A tyrosine on a loop of D-ribose pyranase from Actinomycetes marked one edge of the site addressed here, a largely nonpolar surface bordered by charged residues. The starting design, a 94-residue minibinder, lay against it mainly through its second and third helices. All structures and binding outcomes came from structure prediction, and none was measured.

Target sequence: MIHPDVLEALARVGHKGRILVADALYSTATIVGPRCRVVHIGLCAGYPTVPEAVRTLHRAIALEEVCRMLPESGRTDHDVHREVDALLPGAATAHSWIPRGEFYAAARSEDVALCLATGDVRRFANVLLTVGGVRA

Starting design: GERRRLARRALRLLAEEMEDAGPYVVEQMRRAGEEVTEERVEQSFNLILAVYGLTLGAAFGIPADELDADDEELRRTYRRSALEALREYERRRR

The predicted pose of the binder on its target:
């Protein structure tokens, strides 16, 4: 059964639109925009992972940017980071890292129409993906 | 196994539903201010397939990429549905 509200949200993800792929610890009740549709795809701890969701999206649509939350430690080589790096080589997709507060502000912005809430239990897994496409 | 087969069948039934739901999706793209072109409509339908693939994979406990053995066939079905929806949209505007 296709839910009309989910289809409406998916239709709003246009060129330069963004998708939040959130780990299981992300507060989707409070740290998303008022027009962001949250689709819960995490049914148990650890599954699916953020990289698995990214892989599926990458195979389906063009992704021009991946934006990640910079840990306060400054460390960007956690296992989940390396998994995303392997899926999205920098030559094809721009990579950026922004501080936690700026990431939350970006996640609440109007251009983030969709959030996929995963079961990934690893810290620092959240990503914002920018949809690429053909311009008129 | 049996769970993979059931999940794949559910995804194929979704593709059939998109033949009916397609014009609604295109109208929502228009209302959102998106340019309604063949490429943009196809991208939107591909995104729908991906999101429901993840949802069904989670519901059946199967990685979404294991549902993709027939991805080309499913993608062609979604492309056909997207083009039909675009043509219906264009007819309504005339």
């Amino acid at each position: 059964m296709i839910h009309p509200d989910v289809l409406e949200a998916l239709a709003r993800v246009g060129h330069k639109g963004r998708i939040l792929v959130a780990d299981a610890l992300y507060s989707t009740a409070t740290i998303v925009g008022p027009r962001c549709r949250v689709v819960h795809i995490g049914l148990c701890a650890g599954y699916p992972t953020v990289p698995e969701a990214v892989r599926t999206l990458h195979r389906a649509i063009a992704l021009e940017e991946v934006c990640r939350m910079l840990p306060e430690s400054g460390r960007t080589d956690h296992d989940v980071h390396r998994e995303v790096d392997a899926l999205l080589p920098g030559a094809a997709t721009a990579h950026s890292w922004i501080p936690r507060g700026e990431f939350y502000a970006a996640a609440r912005s109007e251009d983030v129409a969709l959030c996929l809430a995963t079961g990934d239990v690893r810290r620092f897994a959240n990503v914002l993906l920018t949809v690429g496409g053909v311009r008129a | 196994g049996e769970r993979r087969r059931l999940a794949r069948r559910a995804l194929r039934l979704l593709a059939e539903e998109m033949e009916d739901a397609g014009p609604y999706v295109v109208e929502q793209m228009r209302r959102a201010g998106e340019e309604v072109t063949e490429e943009r409509v196809e991208q939107s339908f591909n995104l729908i397939l991906a999101v429901y693939g993840l949802t069904l994979g989670a519901a059946f406990g199967i990685p979404a990429d294991e549902l993709d053995a027939d991805d080309e066939e499913l993608r062609r079905t979604y492309r056909r549905s997207a083009l039909e929806a675009l043509r219906e949209y264009e007819r309504r505007r005339r």

## Variant 1: S44W

Ser44, in the binder's third helix, only grazed the target's Leu10 and Ala11. The S44W change was predicted to hurt binding. The tryptophan rested against target Leu10, Val13 and Gly14, but binder Tyr24 lost its hydrogen bond to the Pro4 backbone and its contact with Leu7. The bulky ring probably displaced neighbouring parts of the interface.

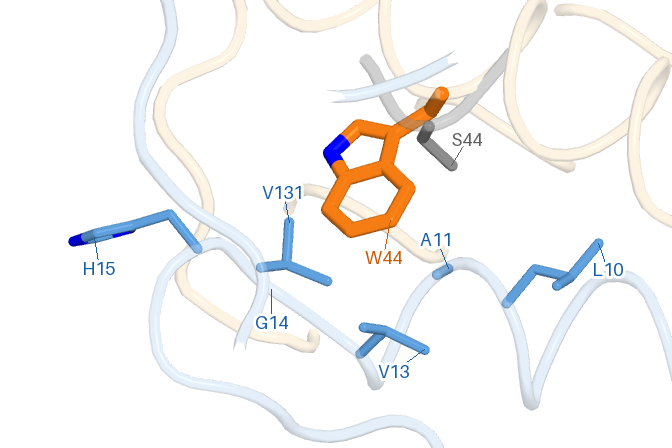
S44W near target Leu10, Val13 and Gly14, with the old side chain gray, the new one orange and target residues blue. Here and below, any dashes link polar atoms that lie close in one sampled model; the text follows the consensus of the predictions, so the two can differ.

## Variant 2: E34D, A59G, R75Q

The binder's loop residue Glu34 touched target Gly14, Ala59 brushed Leu43, and Arg75 lay near the like-charged Arg59. Predicted binding of the triple variant was on par with that of the starting design, which was retained. Asp34 met target His15, while Gly59 and Gln75 made no lasting contact. Removing a possible charge repulsion brought no net gain in this combination.

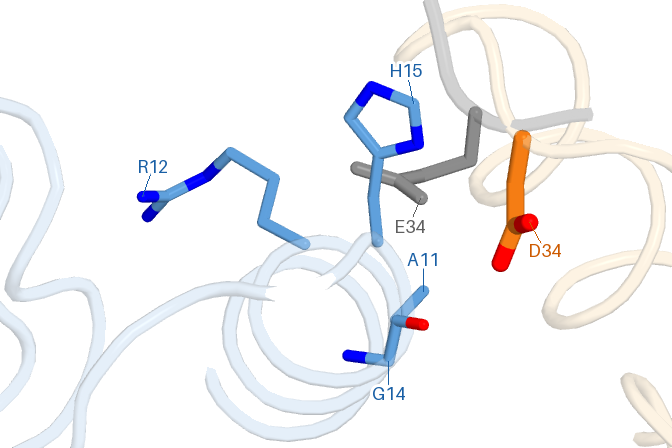
E34D beside target Gly14 and His15.

## Variant 3: I48A

Ile48, in the binder's third helix, sat against target Leu7 and Leu10. The I48A mutant was expected to bind about as well as the starting design. Alanine hardly reached Leu10, and binder Leu14, Val25 and Val51 also lost contacts. Binder Met18 moved onto Leu7, perhaps compensating, but the change was not kept.

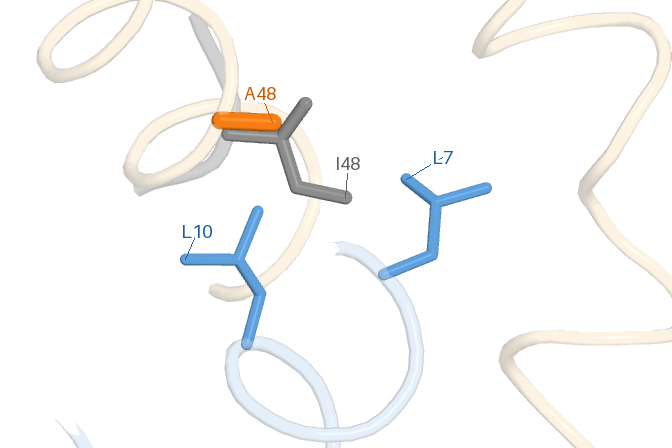
I48A facing target Leu7 and Leu10.

## Variant 4: A21Y

Ala21, in the binder's second helix, made marginal contact with target Leu7. With A21Y, computed binding came out about equal to that of the starting design. The tyrosine covered target Ile2 and Leu7 while binder Tyr24 left Leu7, so one ring apparently just replaced another. Alanine was retained.

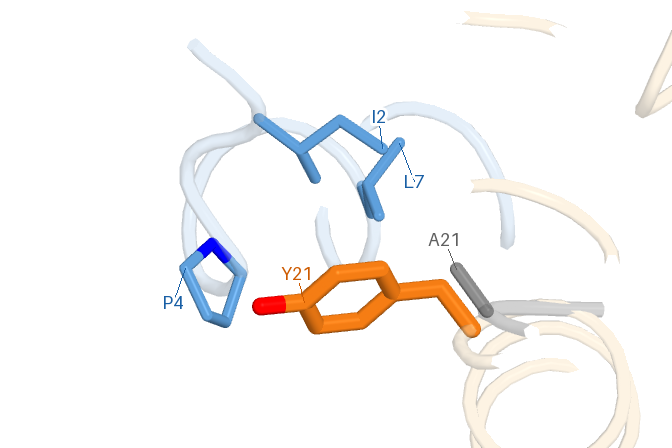
A21Y among target Ile2, Pro4 and Leu7.

## Variant 5: L14R, A58G, A64V

Binder Leu14 touched target Ile2, Ala58 in the third helix lay against Ile41 and Leu43, and the backbone of loop residue Ala64 hydrogen-bonded to Glu52. Together the changes were predicted to help binding, and this variant became the working design.

Arg14 had no persistent target partner, Gly58 formed a backbone-to-backbone hydrogen bond with Cys44, and Val64 kept the Glu52 bond while reaching Thr56. Glycine may have allowed a closer backbone approach, and valine offered more nonpolar surface, but no change was tested alone. The gain came despite lost contacts with target Pro4, Arg12 and His15.

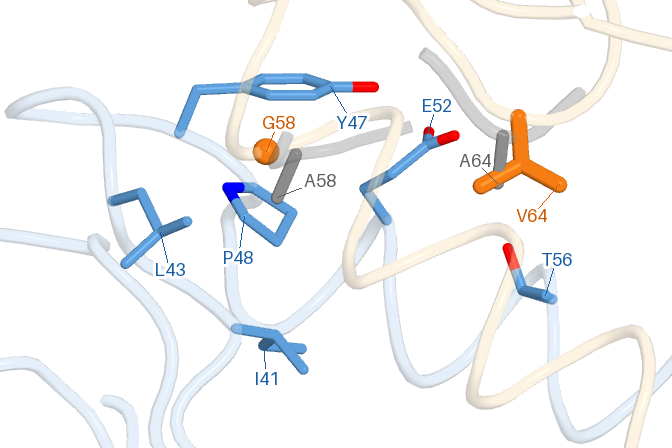
A58G and A64V with target Ile41, Leu43, Glu52 and Thr56.

## Variant 6: V26A

Val26, in the binder's second helix, had no stable contact with the target. Modelled binding of the V26A variant was far weaker than that of the working design. Alanine made no contact either, so the interface offered no explanation. Valine may have supported the binder's own fold.

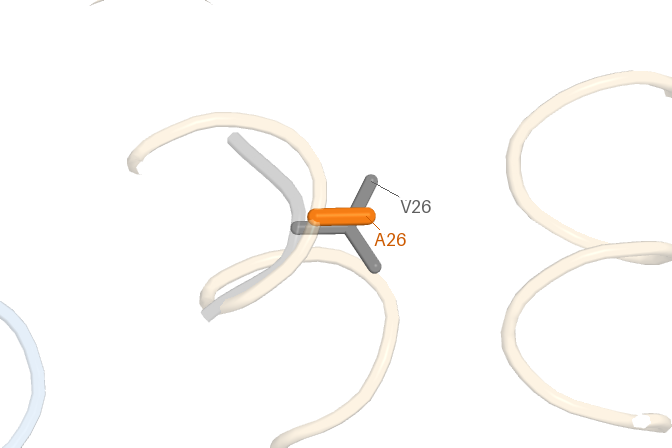
V26A, with no target residue close enough to be drawn.

## Variant 7: L13M, E17D, R40Y

Binder Leu13 had no regular target partner, Glu17 hydrogen-bonded to the Ile2 backbone, and Arg40 lay against Gly14 and Val134. The mutant was expected to bind much less avidly than the working design. Met13 and Asp17 only skimmed target Ile2 and Met1, respectively, and Tyr40 touched Gly14 and His15. The shorter acid's lost hydrogen bond and the lost Val134 contact were both plausible causes.

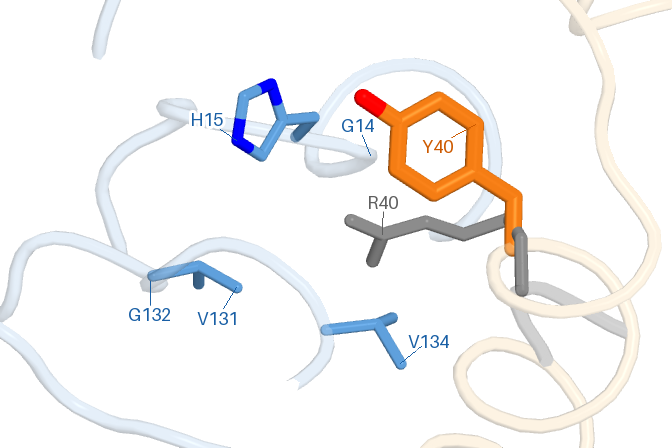
R40Y near target Gly14, His15 and Val134.

## Variant 8: L47G, L54Y, P63K

In the binder's third helix, Leu47 contacted target Leu10, Val13 and Ile61, and Leu54 contacted Ile41, Ala53 and Thr56. Loop residue Pro63 grazed Tyr47 and Glu52. With these changes, predicted binding came out far weaker than for the working design. The binder could not be placed reliably, leaving its new contacts unknown. Glycine may have emptied a nonpolar patch and loosened the helix, or tyrosine may have been too large.

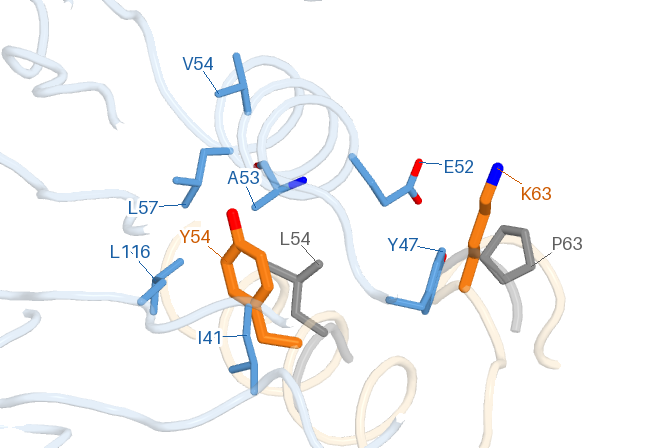
L54Y and P63K laid onto the earlier design's pose, near target Ile41, Tyr47, Glu52 and Ala53.

## Variant 9: A59Q

Ala59, in the binder's third helix, lightly touched target Leu43 and Cys44. The A59Q change was predicted to be neutral for binding and was not adopted. Glutamine settled against Leu43, but the position seemed to be tolerant and to contribute little.

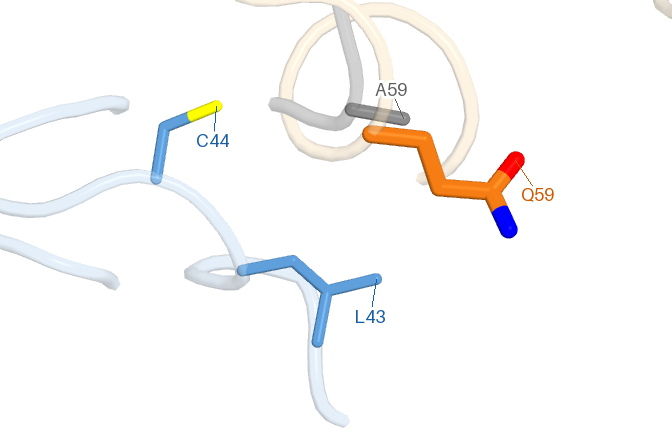
A59Q beside target Leu43 and Cys44.

## Variant 10: I48A

This change was revisited in the working design, where binder Ile48 contacted target Leu7. Computed binding was now weaker than that of the working design. Alanine again scarcely reached Leu10 and binder Met18 again met Leu7, while Tyr24 and Ala32 regained their contacts with the Pro4 backbone and Arg12. The contacts did not explain the difference from variant 3, but the cost of trimming this side chain evidently depended on the surrounding sequence.

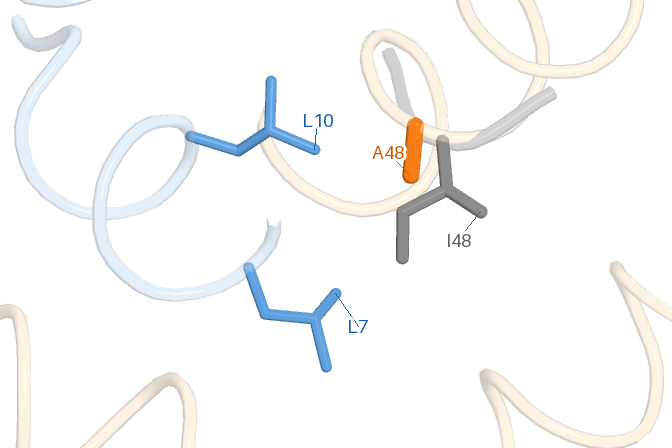
I48A opposite target Leu7 and Leu10.

## Variant 11: G33S

Gly33, in the loop between the binder's second and third helices, made no sustained target contact. The G33S mutant was expected to bind far less avidly than the working design. Serine found no partner either, while binder Tyr24 lost target Pro4 and Arg40 lost Val134. The turn may have needed a backbone conformation that only glycine adopts readily.

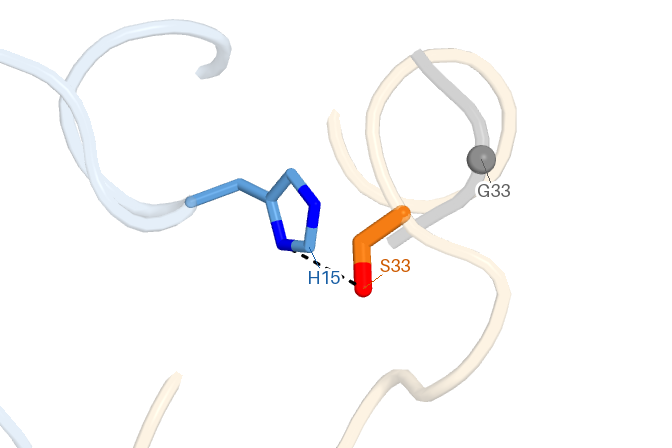
G33S near target His15.

## Variant 12: L13K, G61L, I62Y

Binder Leu13 lacked a consistent target contact. In the loop after the third helix, Gly61 brushed target Cys44 and Tyr47, and the Ile62 backbone hydrogen-bonded to Tyr47. With these changes, modelled binding came out far weaker than for the working design. None of the new residues engaged the target, and the Tyr47 bond disappeared. Larger side chains may have reshaped the loop, although a role for Lys13 could not be excluded.

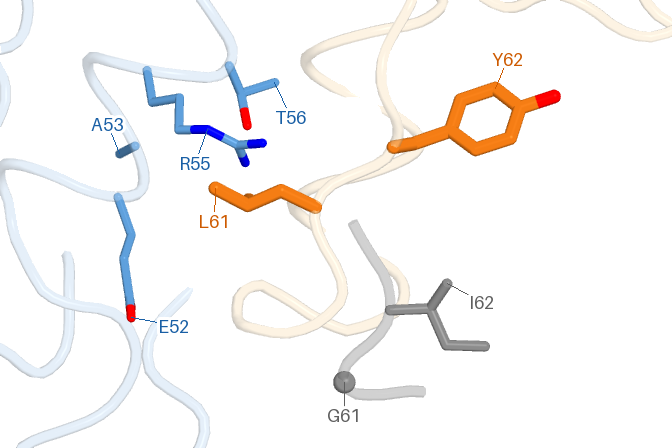
G61L and I62Y near target Glu52, Arg55 and Thr56, with the old binder laid onto the new pose.

## Variant 13: Q28K

Gln28, in the binder's second helix, lay against target Glu8. The Q28K change was predicted to weaken binding. Lysine still touched Glu8 but formed no salt bridge, and binder Ala32 gained contact with Arg12. The contacts left the loss unexplained, but a nearby opposite charge was evidently no guarantee of a gain.

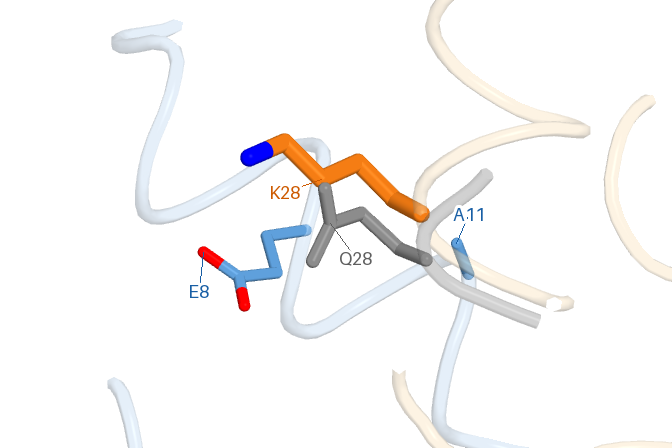
Q28K beside target Glu8 and Ala11.

## Variant 14: A32L

Ala32, at the end of the binder's second helix, only just reached target Arg12. Predicted binding of the A32L variant was stronger than that of the working design, which it replaced. Leucine spanned target Ala11, Arg12 and His15, and binder Glu34 gained a hydrogen bond to His15, although Met29 left Ala11. The larger side chain probably filled spare room at the rim, covering the nonpolar parts of the arginine and histidine.

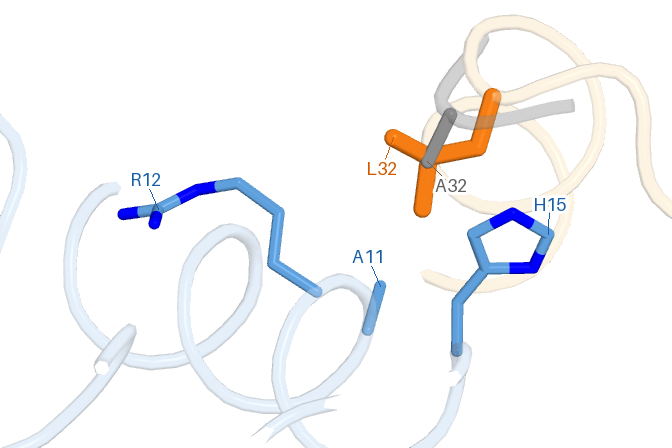
A32L against target Ala11, Arg12 and His15.

## Variant 15: L13V, E17L, V51I

Binder Leu13 now touched target Ile2, Glu17 hydrogen-bonded to the Met1 backbone, and Val51 contacted Val39. The mutant was expected to bind much less avidly than the working design. The binder shifted, with Val13 disengaged, Leu17 on target Leu43, and Ile51 on Ile41 and Thr56. Binder Leu32 and Glu34 lost their hold on His15 and Arg40 its bond to the Ala11 backbone. Removal of the Glu17 anchor or crowding by isoleucine could have driven the shift.

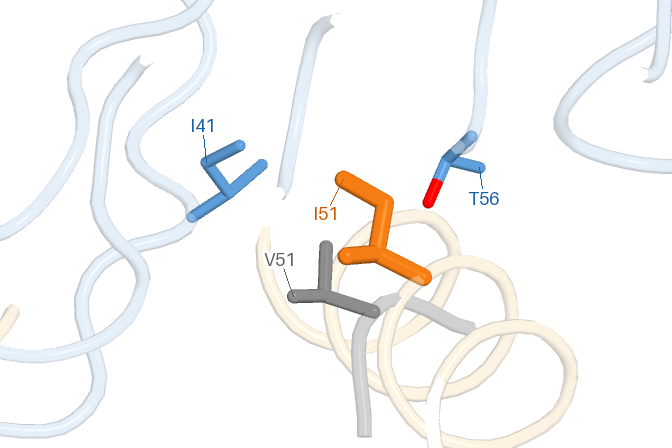
V51I near target Ile41 and Thr56, with the old binder laid onto the new pose.

## Variant 16: E34L

Binder Glu34 lay against target His15 and hydrogen-bonded to it. With E34L, computed binding came out far weaker than for the working design. Leucine still touched His15 but could not form that bond. Binder Leu32 also lost His15, Leu13 lost Ile2, and Arg40 lost its bond to Ala11. Given that aspartate had been tolerated in variant 2, this position probably favored an acidic or polar group.

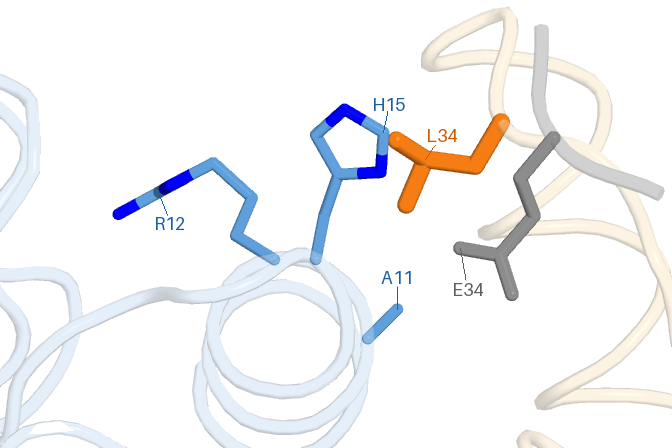
E34L near target Ala11, Arg12 and His15.

## Variant 17: Q28A

Binder Gln28 still rested on target Glu8. The Q28A change was predicted to hurt binding. Alanine kept that contact, binder Arg31 formed a salt bridge with Glu8, and Ala21 reached Leu7, while Leu13 lost Ile2. Since lysine had also fared worse, a neutral amide may have suited this position, though the contacts did not show why.

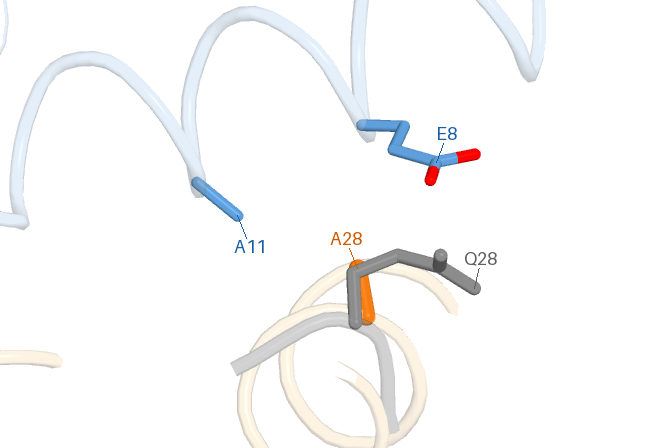
Q28A beside target Glu8 and Ala11.

## The final design

Variant 14 was the best overall, carrying L14R, A32L, A58G and A64V. Its predicted binding was far stronger than that of the starting design, and its interface was modelled with confidence.

Final design: GERRRLARRALRLRAEEMEDAGPYVVEQMRRLGEEVTEERVEQSFNLILAVYGLTLGGAFGIPVDELDADDEELRRTYRRSALEALREYERRRR

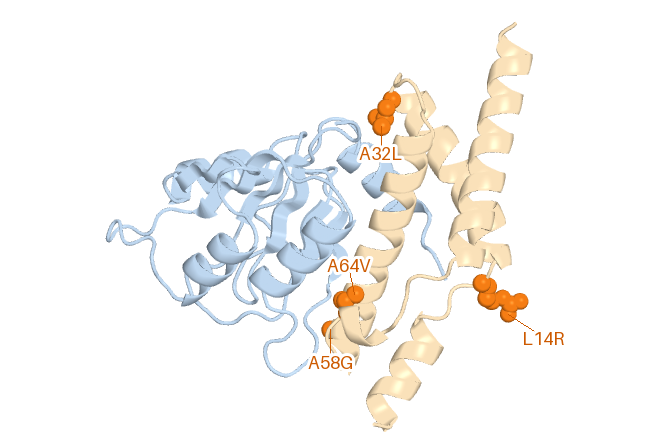
The whole final complex, with the target pale blue, the binder pale orange and side chains that differ from the start as orange spheres.

The predictions favored a nonpolar centre, with binder Tyr24, Val25, Leu47 and Ile48 covering target Leu7 and Leu10, Val51 on Val39, and Leu54 against Ile41, Ala53 and Thr56. Binder Leu13, Met18 and Tyr52 gathered around target Ile2. At the rim, the predictions favored leucine at binder position 32 and an acid at 34, both beside target His15, with glutamine at 28 against Glu8. Gly58 and Val64 were favored only as a group with Arg14.

Polar contacts framed this centre, although they were not tested singly. Binder Glu17, Arg40, Asn46 and Tyr52 hydrogen-bonded to the target backbone, Glu39 paired with target Arg135, and Asp65 with Arg55 and Arg59.

The predictions disfavored tryptophan at binder position 44, leucine at 34 and, in the improved background, alanine at 48, as well as combined changes that disturbed Glu17, the central leucines or the loop beside target Tyr47. They also strongly favored keeping Val26 and Gly33, which seemed to shape the binder without holding the target directly.